The target is AMP nucleosidase from an unclassified Devosia, possibly just one domain of the enzyme.

Target sequence: MTMADLSKTQPVIGIFASDKGPGDPERASLMSQTGTLFARRGAQLLCLWENGVCPLPLMTAARTAGGPVSILADEEVNVPPTLAGVPVRVVEDRAARHALLAEEAQVLLALPGSLASASSLFGAWAAGQGKPKPVVMLNRHRAFEVVKGFAGDVLSHSVAGYDRNIQFADTVEDLWHKVSWVLERR

Starting minibinder: MPISPSDFKKIASVFQVLQIVYEKFEDKDNDDSYDSVWKELRKLHKKSKKKNGGKLDVEDILDLVKS

Co-folded model of the target and the binder:
């Protein structure tokens, strides 16, 4: 199987991204690019809709490219027309919602966004039961440089191979390559 | 790839620290929030190293953020 062909397995990728956050003019574009690329490569995208915030450009682009999208939400939501028919599951308890996402996803993926979307990633990983899920973060414009520095400082000398579970990509294409790599190790 | 229970706990503690620190500042002005997270983590680094003879201990950091 080539790195480019996930359609045979249809892996579930848990998405942490937000259309809110530090002033990054590229944020929506990165979300659209990621949604399109991952959909074309056969991924299923599992997204959060929390406190009225969701990665709308990512979900819209994935749907336009023909890929499946589903939503875990903290309350009932009215999806816009571009997301008509997208499955929505309401799990009001935040810990339960994040645990469910971590259970269903094979990879957790974060894009530059708000501190809230990043904290949700951290919580979801910690809430997972059984086998830990790999995390790949798009570190465009150093959006996750703080995480990279802190994780490296704490883990590099105490946990051999931690960087197989916590990875950073510089571009959307690199993000895909790293996700593909971790999926082949599963 | 299996992770030992000890290694899993260390990685989970890193994410728990990050979660707590990020949540502390997530309602702030976007221009300041990244710097605030960076400063808080740097402060926690220094406190942990002073307490542990120059070594970083994530369980100490986790205790500090929870207090």
């Amino acid at each position: 199987m080539t790195m480019a062909d996930l359609s045979k397995t249809q892996p579930v990728i848990g998405i942490f991204a937000s259309d809110k956050g530090p002033g990054d003019p590229e944020r929506a574009s990165l979300m659209s690019q990621t949604g399109t690329l991952f959909a074309r490569r056969g991924a299923q995208l599992l997204c959060l809709w929390e406190n009225g915030v969701c990665p709308l450009p990512l979900m819209t682009a994935a749907r336009t490219a023909g890929g499946p999208v589903s939503i875990l939400a903290d309350e009932e939501v009215n999806v816009p027309p571009t997301l008509a028919g997208v499955p929505v599951r309401v799990v009001e308890d935040r810990a339960a919602r994040h645990a469910l996402l971590a259970e269903e996803a094979q990879v957790l993926l974060a894009l530059p966004g708000s501190l809230a979307s990043a904290s949700s990633l951290f919580g979801a990983w910690a809430a997972g039961q059984g086998k830990p899920k790999p995390v790949v973060m798009l570190n465009r414009h150093r959006a996750f440089e703080v995480v990279k520095g802190f994780a490296g400082d704490v883990l590099s000398h105490s946990v051999a191979g931690y960087d197989r579970n916590i990875q950073f990509a510089d571009t959307v294409e690199d993000l895909w390559h790293k996700v593909s790599w971790v999926l082949e190790r599963r | 790839m299996p992770i030992s229970p000890s290694d899993f706990k260390k990685i989970a503690s890193v994410f728990q620290v990050l979660q707590i620190v990020y949540e502390k500042f997530e309602d702030k002005d976007n221009d300041d929030s990244y710097d605030s997270v960076w400063k808080e983590l740097r402060k926690l680094h220094k406190k942990s190293k002073k307490k542990n003879g120059g070594k970083l201990d994530v369980e100490d950091i986790l205790d500090l953020v929870k207090s």

All structures and binding effects described here are computed predictions, not measurements.

## Positions 18, 23 and 41

What happens when the binder takes valine in place of Leu18, leucine in place of Glu23 and isoleucine in place of Leu41? Predicted affinity decreases sharply. Residue 18 trades the target's Phe122 and Phe150 for Val147, residue 41 leaves Phe150 for Val146, and the salt bridge to target Arg94 disappears. The binder also shifts position, and no single replacement can be blamed.

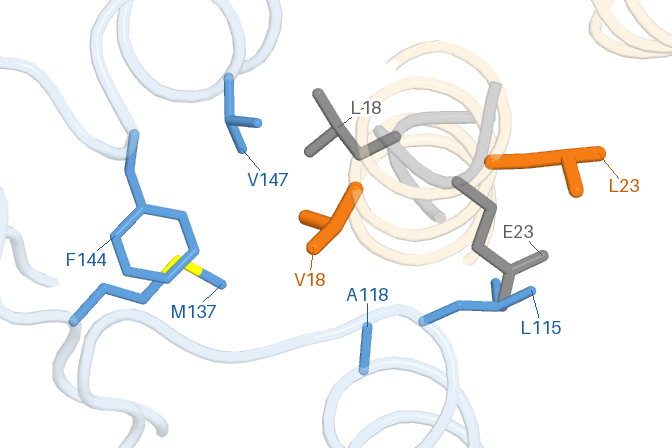
Val18 and Leu23 near target Leu115, Ala118 and Val147, with the old binder overlaid on the new pose (old side chains gray, new orange, target blue). Only one of the repeated predictions is pictured each time, with dashes for its possible hydrogen bonds; some don't hold up in repeat predictions, and the text doesn't count them.

## Positions 7, 25 and 26

How about glutamate in place of Asp7, tyrosine in place of Phe25 and glutamine in place of Glu26? Predicted affinity is essentially unchanged. Glu7 still meets target Val159, and Tyr25 only grazes Leu115. Gln26 stays against the target's Leu115 and Ala116 but loses the hydrogen bond to Ser119, suggesting that bond is dispensable.

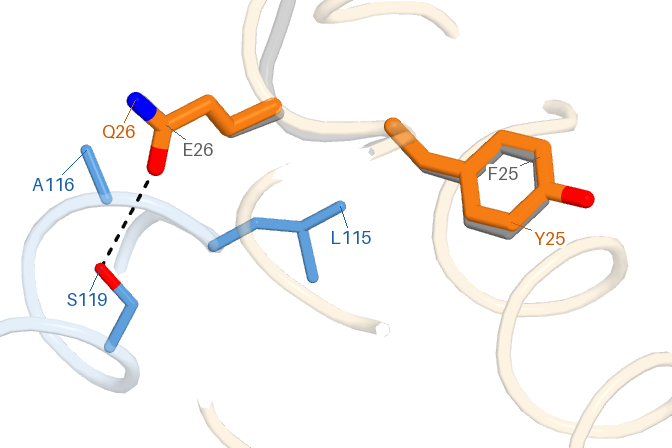
Gln26 and Tyr25 with target Leu115, Ala116 and Ser119.

## Position 1

Does aspartate in place of Met1 matter? The candidate is predicted to bind about as well as before. This terminal residue merely brushes target Arg185 instead of Arg164, probably too lightly for its new negative charge to help.

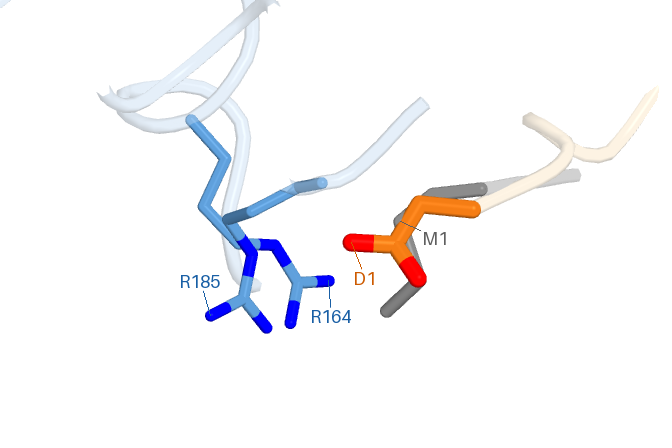
Aspartate in place of Met1, with target Arg164 and Arg185.

## Positions 8, 18 and 34

What follows from asparagine in place of Phe8, isoleucine in place of Leu18 and phenylalanine in place of Tyr34? This is a much poorer predicted binder. Small, polar Asn8 hardly reaches the target's Trp125 and Pro132, where the ring used to rest. Ile18 keeps its aromatic partners and adds target Val147, while Phe34 gains Leu115. Lost packing at position 8 is a plausible cause, though the replacements are not separated.

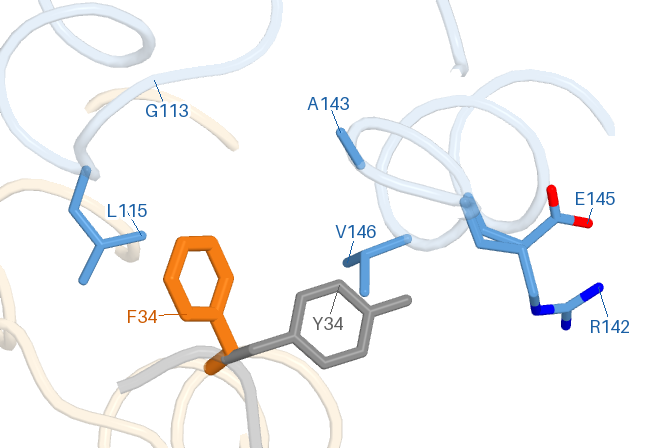
Phenylalanine in place of Tyr34, with target Leu115, Ala143 and Val146.

## Position 22

What does methionine in place of Tyr22 do? The candidate is predicted to bind more weakly. On the first helix, tyrosine spans the target's Leu115, Ala118, Ser119, Phe122 and Val147, whereas methionine misses Ser119 and Val147. A broad, rigid ring probably fills this site better than a flexible chain.

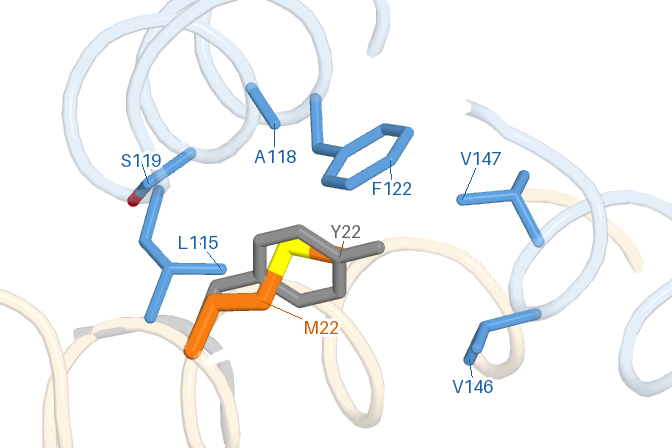
Methionine in place of Tyr22, among target Leu115, Ala118, Ser119, Phe122 and Val147.

## Positions 14, 22 and 26

And threonine in place of Val14, valine in place of Tyr22 and leucine in place of Glu26? Predicted affinity decreases. Thr14 keeps the same neighbors but brings a hydroxyl into greasy surroundings, and Leu26 cannot hydrogen-bond to target Ser119. Val22 retains only the target's Leu115, which fits a need for a large ring there without isolating it as the cause.

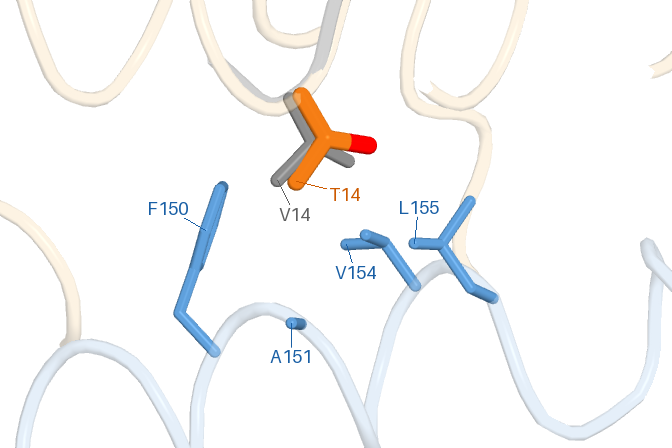
Threonine in place of Val14, beside target Phe150, Ala151, Val154 and Leu155.

## Position 8

How does leucine in place of Phe8 fare? Predicted binding holds level. Leucine keeps target Pro132 but lets go of Trp125, and the binder's Ile3 slips off Pro132. A sizable hydrophobic side chain seems sufficient here, even without a ring.

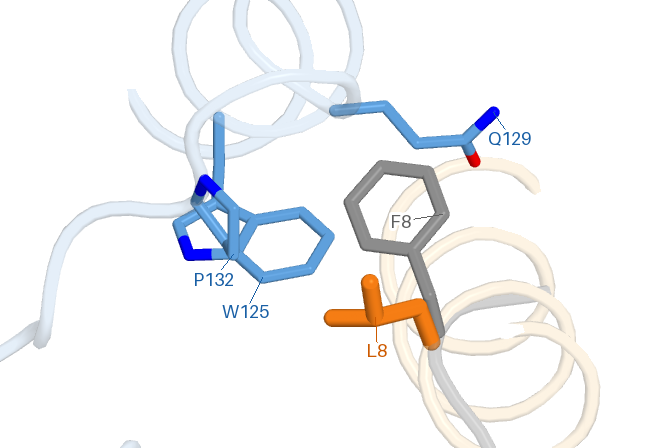
Leucine in place of Phe8, with target Trp125, Gln129 and Pro132.

## Positions 16, 18 and 23

What about aspartate in place of Gln16, tyrosine in place of Leu18 and histidine in place of Glu23? The candidate is predicted to bind far worse. Asp16 only skims target Phe122, and His23 trades the Arg94 salt bridge for contact with Leu115. As the binder shifts, Tyr18 sits against the target's Ala118, Phe144 and Val147 instead of Phe122 and Phe150. The ring may be too bulky for leucine's niche.

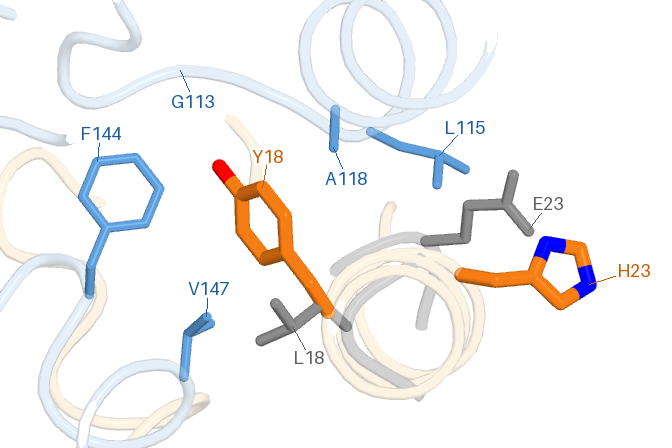
Tyr18 and His23 near target Leu115, Ala118, Phe144 and Val147, with the old binder overlaid on the new pose.

## Position 14

What comes of phenylalanine in place of Val14? This candidate is a better predicted binder and becomes the parent sequence. Valine lies against the target's Phe150, Ala151, Val154 and Leu155, and the ring extends to Val147 and Ile166. It likely fills hydrophobic space that valine leaves empty. Farther along, the binder's Asp29 gains a hydrogen bond to the backbone of target Leu115.

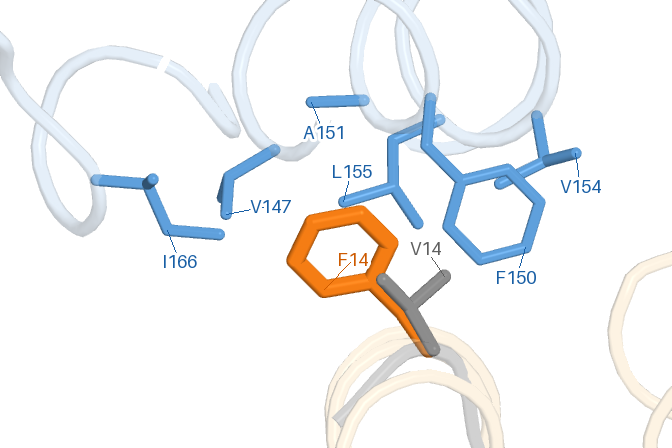
Phenylalanine in place of Val14, among target Val147, Phe150, Ala151, Leu155 and Ile166.

## Positions 8, 12 and 56

How does the new parent sequence respond to tyrosine in place of Phe8, lysine in place of Ala12 and valine in place of Leu56? Predicted affinity increases, and all three are carried forward. Tyr8 preserves contact with the target's Trp125 and Pro132 while adding a hydrogen bond to the Gly128 backbone. Lys12 reaches target Ala126, where alanine only brushed Trp125, and Val56 keeps Val154 but gives up Asp153. The hydrogen bond may help, but the credit belongs to the group.

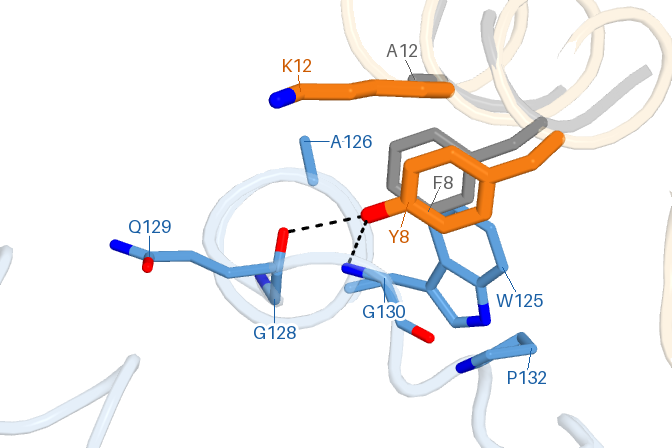
Tyr8 and Lys12 with target Trp125, Ala126, Gly128 and Pro132.

## Position 41

What is the effect of tryptophan in place of Leu41? The candidate is predicted to bind much more weakly. Both residues touch target Phe150 from the second helix, and the binder's Trp38 loses Gly149 while a few contacts appear elsewhere. Crowding is possible, but the contacts do not explain so large a drop.

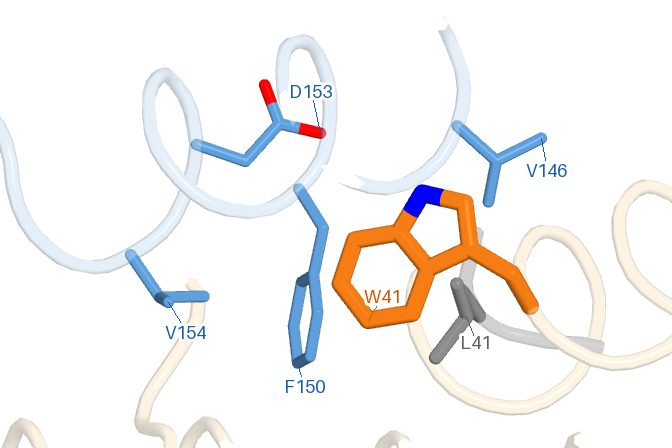
Tryptophan in place of Leu41, with target Val146, Phe150, Asp153 and Val154.

## Position 23

What happens with lysine in place of Glu23? Predicted affinity hardly moves. The salt bridge to target Arg94 gives way to neighboring positive charges, and the binder's Glu26 loses its bond to Ser119. The bridge apparently contributes little, which points to other replacements as the trouble in the earlier candidates that removed it.

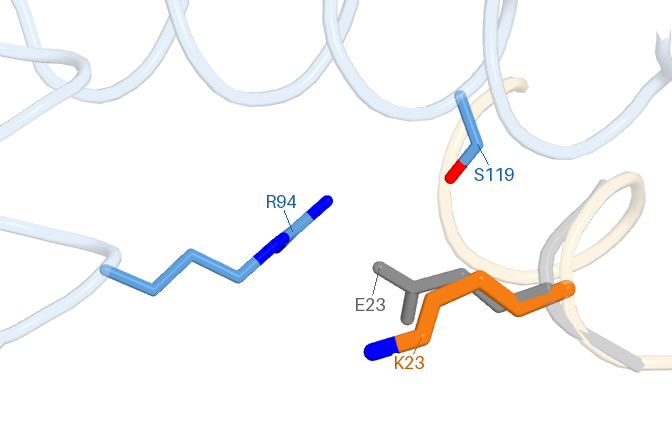
Lysine in place of Glu23, with target Arg94 and Ser119.

## Position 7

Does glutamate in place of Asp7 make a difference on its own? The candidate is neither a better nor a poorer predicted binder. Either acid rests against target Val159, so the extra length seems to offer nothing.

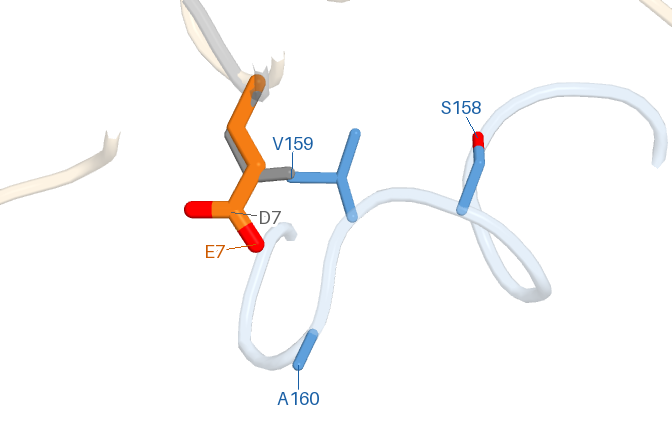
Glutamate in place of Asp7, beside target Ser158, Val159 and Ala160.

## Position 3

How about tyrosine in place of Ile3? Predicted binding stays about the same. Tyrosine keeps the target's Pro132 and Asn165 and adds a hydrogen bond to the latter. However, the binder's Tyr8 loses its bond to Gly128 and Phe14 loses Val147, perhaps canceling any gain.

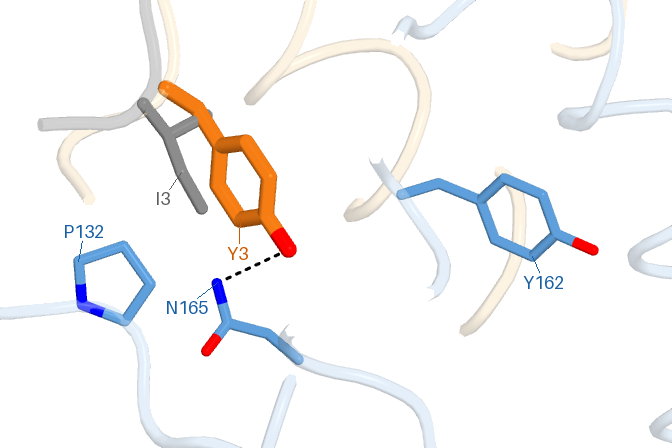
Tyrosine in place of Ile3, with target Pro132, Tyr162 and Asn165.

## Positions 10, 19 and 25

What results from aspartate in place of Lys10, glutamate in place of Gln19 and tyrosine in place of Phe25? There is no clear change in predicted affinity. Asp10 keeps target Val159 but not Ser158, Glu19 stays against Gly123, and Tyr25 again only grazes Leu115. These positions seem tolerant of changes in charge or polarity.

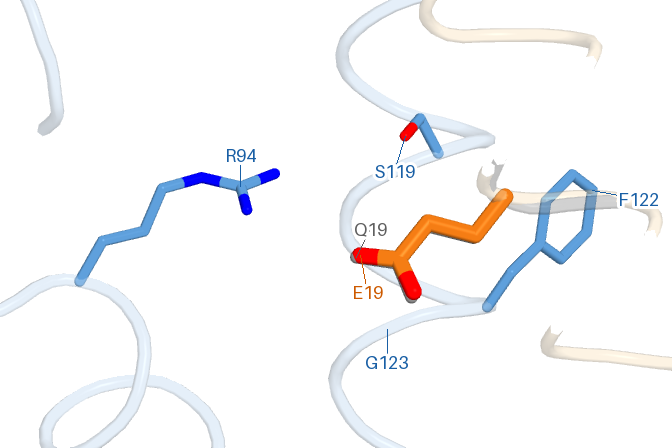
Glutamate in place of Gln19, with target Arg94, Ser119, Phe122 and Gly123.

## What the target wants

The best design carries Tyr8, Lys12, Phe14 and Val56, and is predicted to bind far more tightly than the starting minibinder.

Its sequence: MPISPSDYKKIKSFFQVLQIVYEKFEDKDNDDSYDSVWKELRKLHKKSKKKNGGKVDVEDILDLVKS

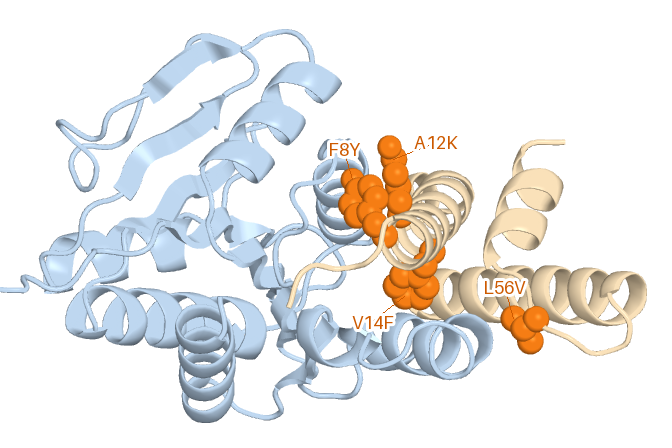
The final complex, with the target pale blue, the binder pale orange and side chains that differ from the start as orange spheres.

The predictions favor a hydrophobic face on the binder's first helix: phenylalanine at 14 reaching toward target Val147 and Ile166, leucine at 18 against Phe122 and Phe150, and tyrosine at 22 across Leu115, Ala118 and Phe122. Position 8 suits a sizable hydrophobic or aromatic residue beside target Pro132, with tyrosine also able to bond to Gly128. The binder's Ile11 and Phe15 cover target Trp125, while its Val17, Trp38, Leu41 and Ile61 surround Phe150, though of these only Leu41 is varied here.

The predictions argue against shrinking Tyr22 or putting tryptophan at 41. They also suggest caution with asparagine at 8 and with replacing Leu18, although those changes appear only alongside others. Charge at binder positions such as 1, 10, 19 and 23 seems to matter much less to predicted affinity than a good hydrophobic fit in the center.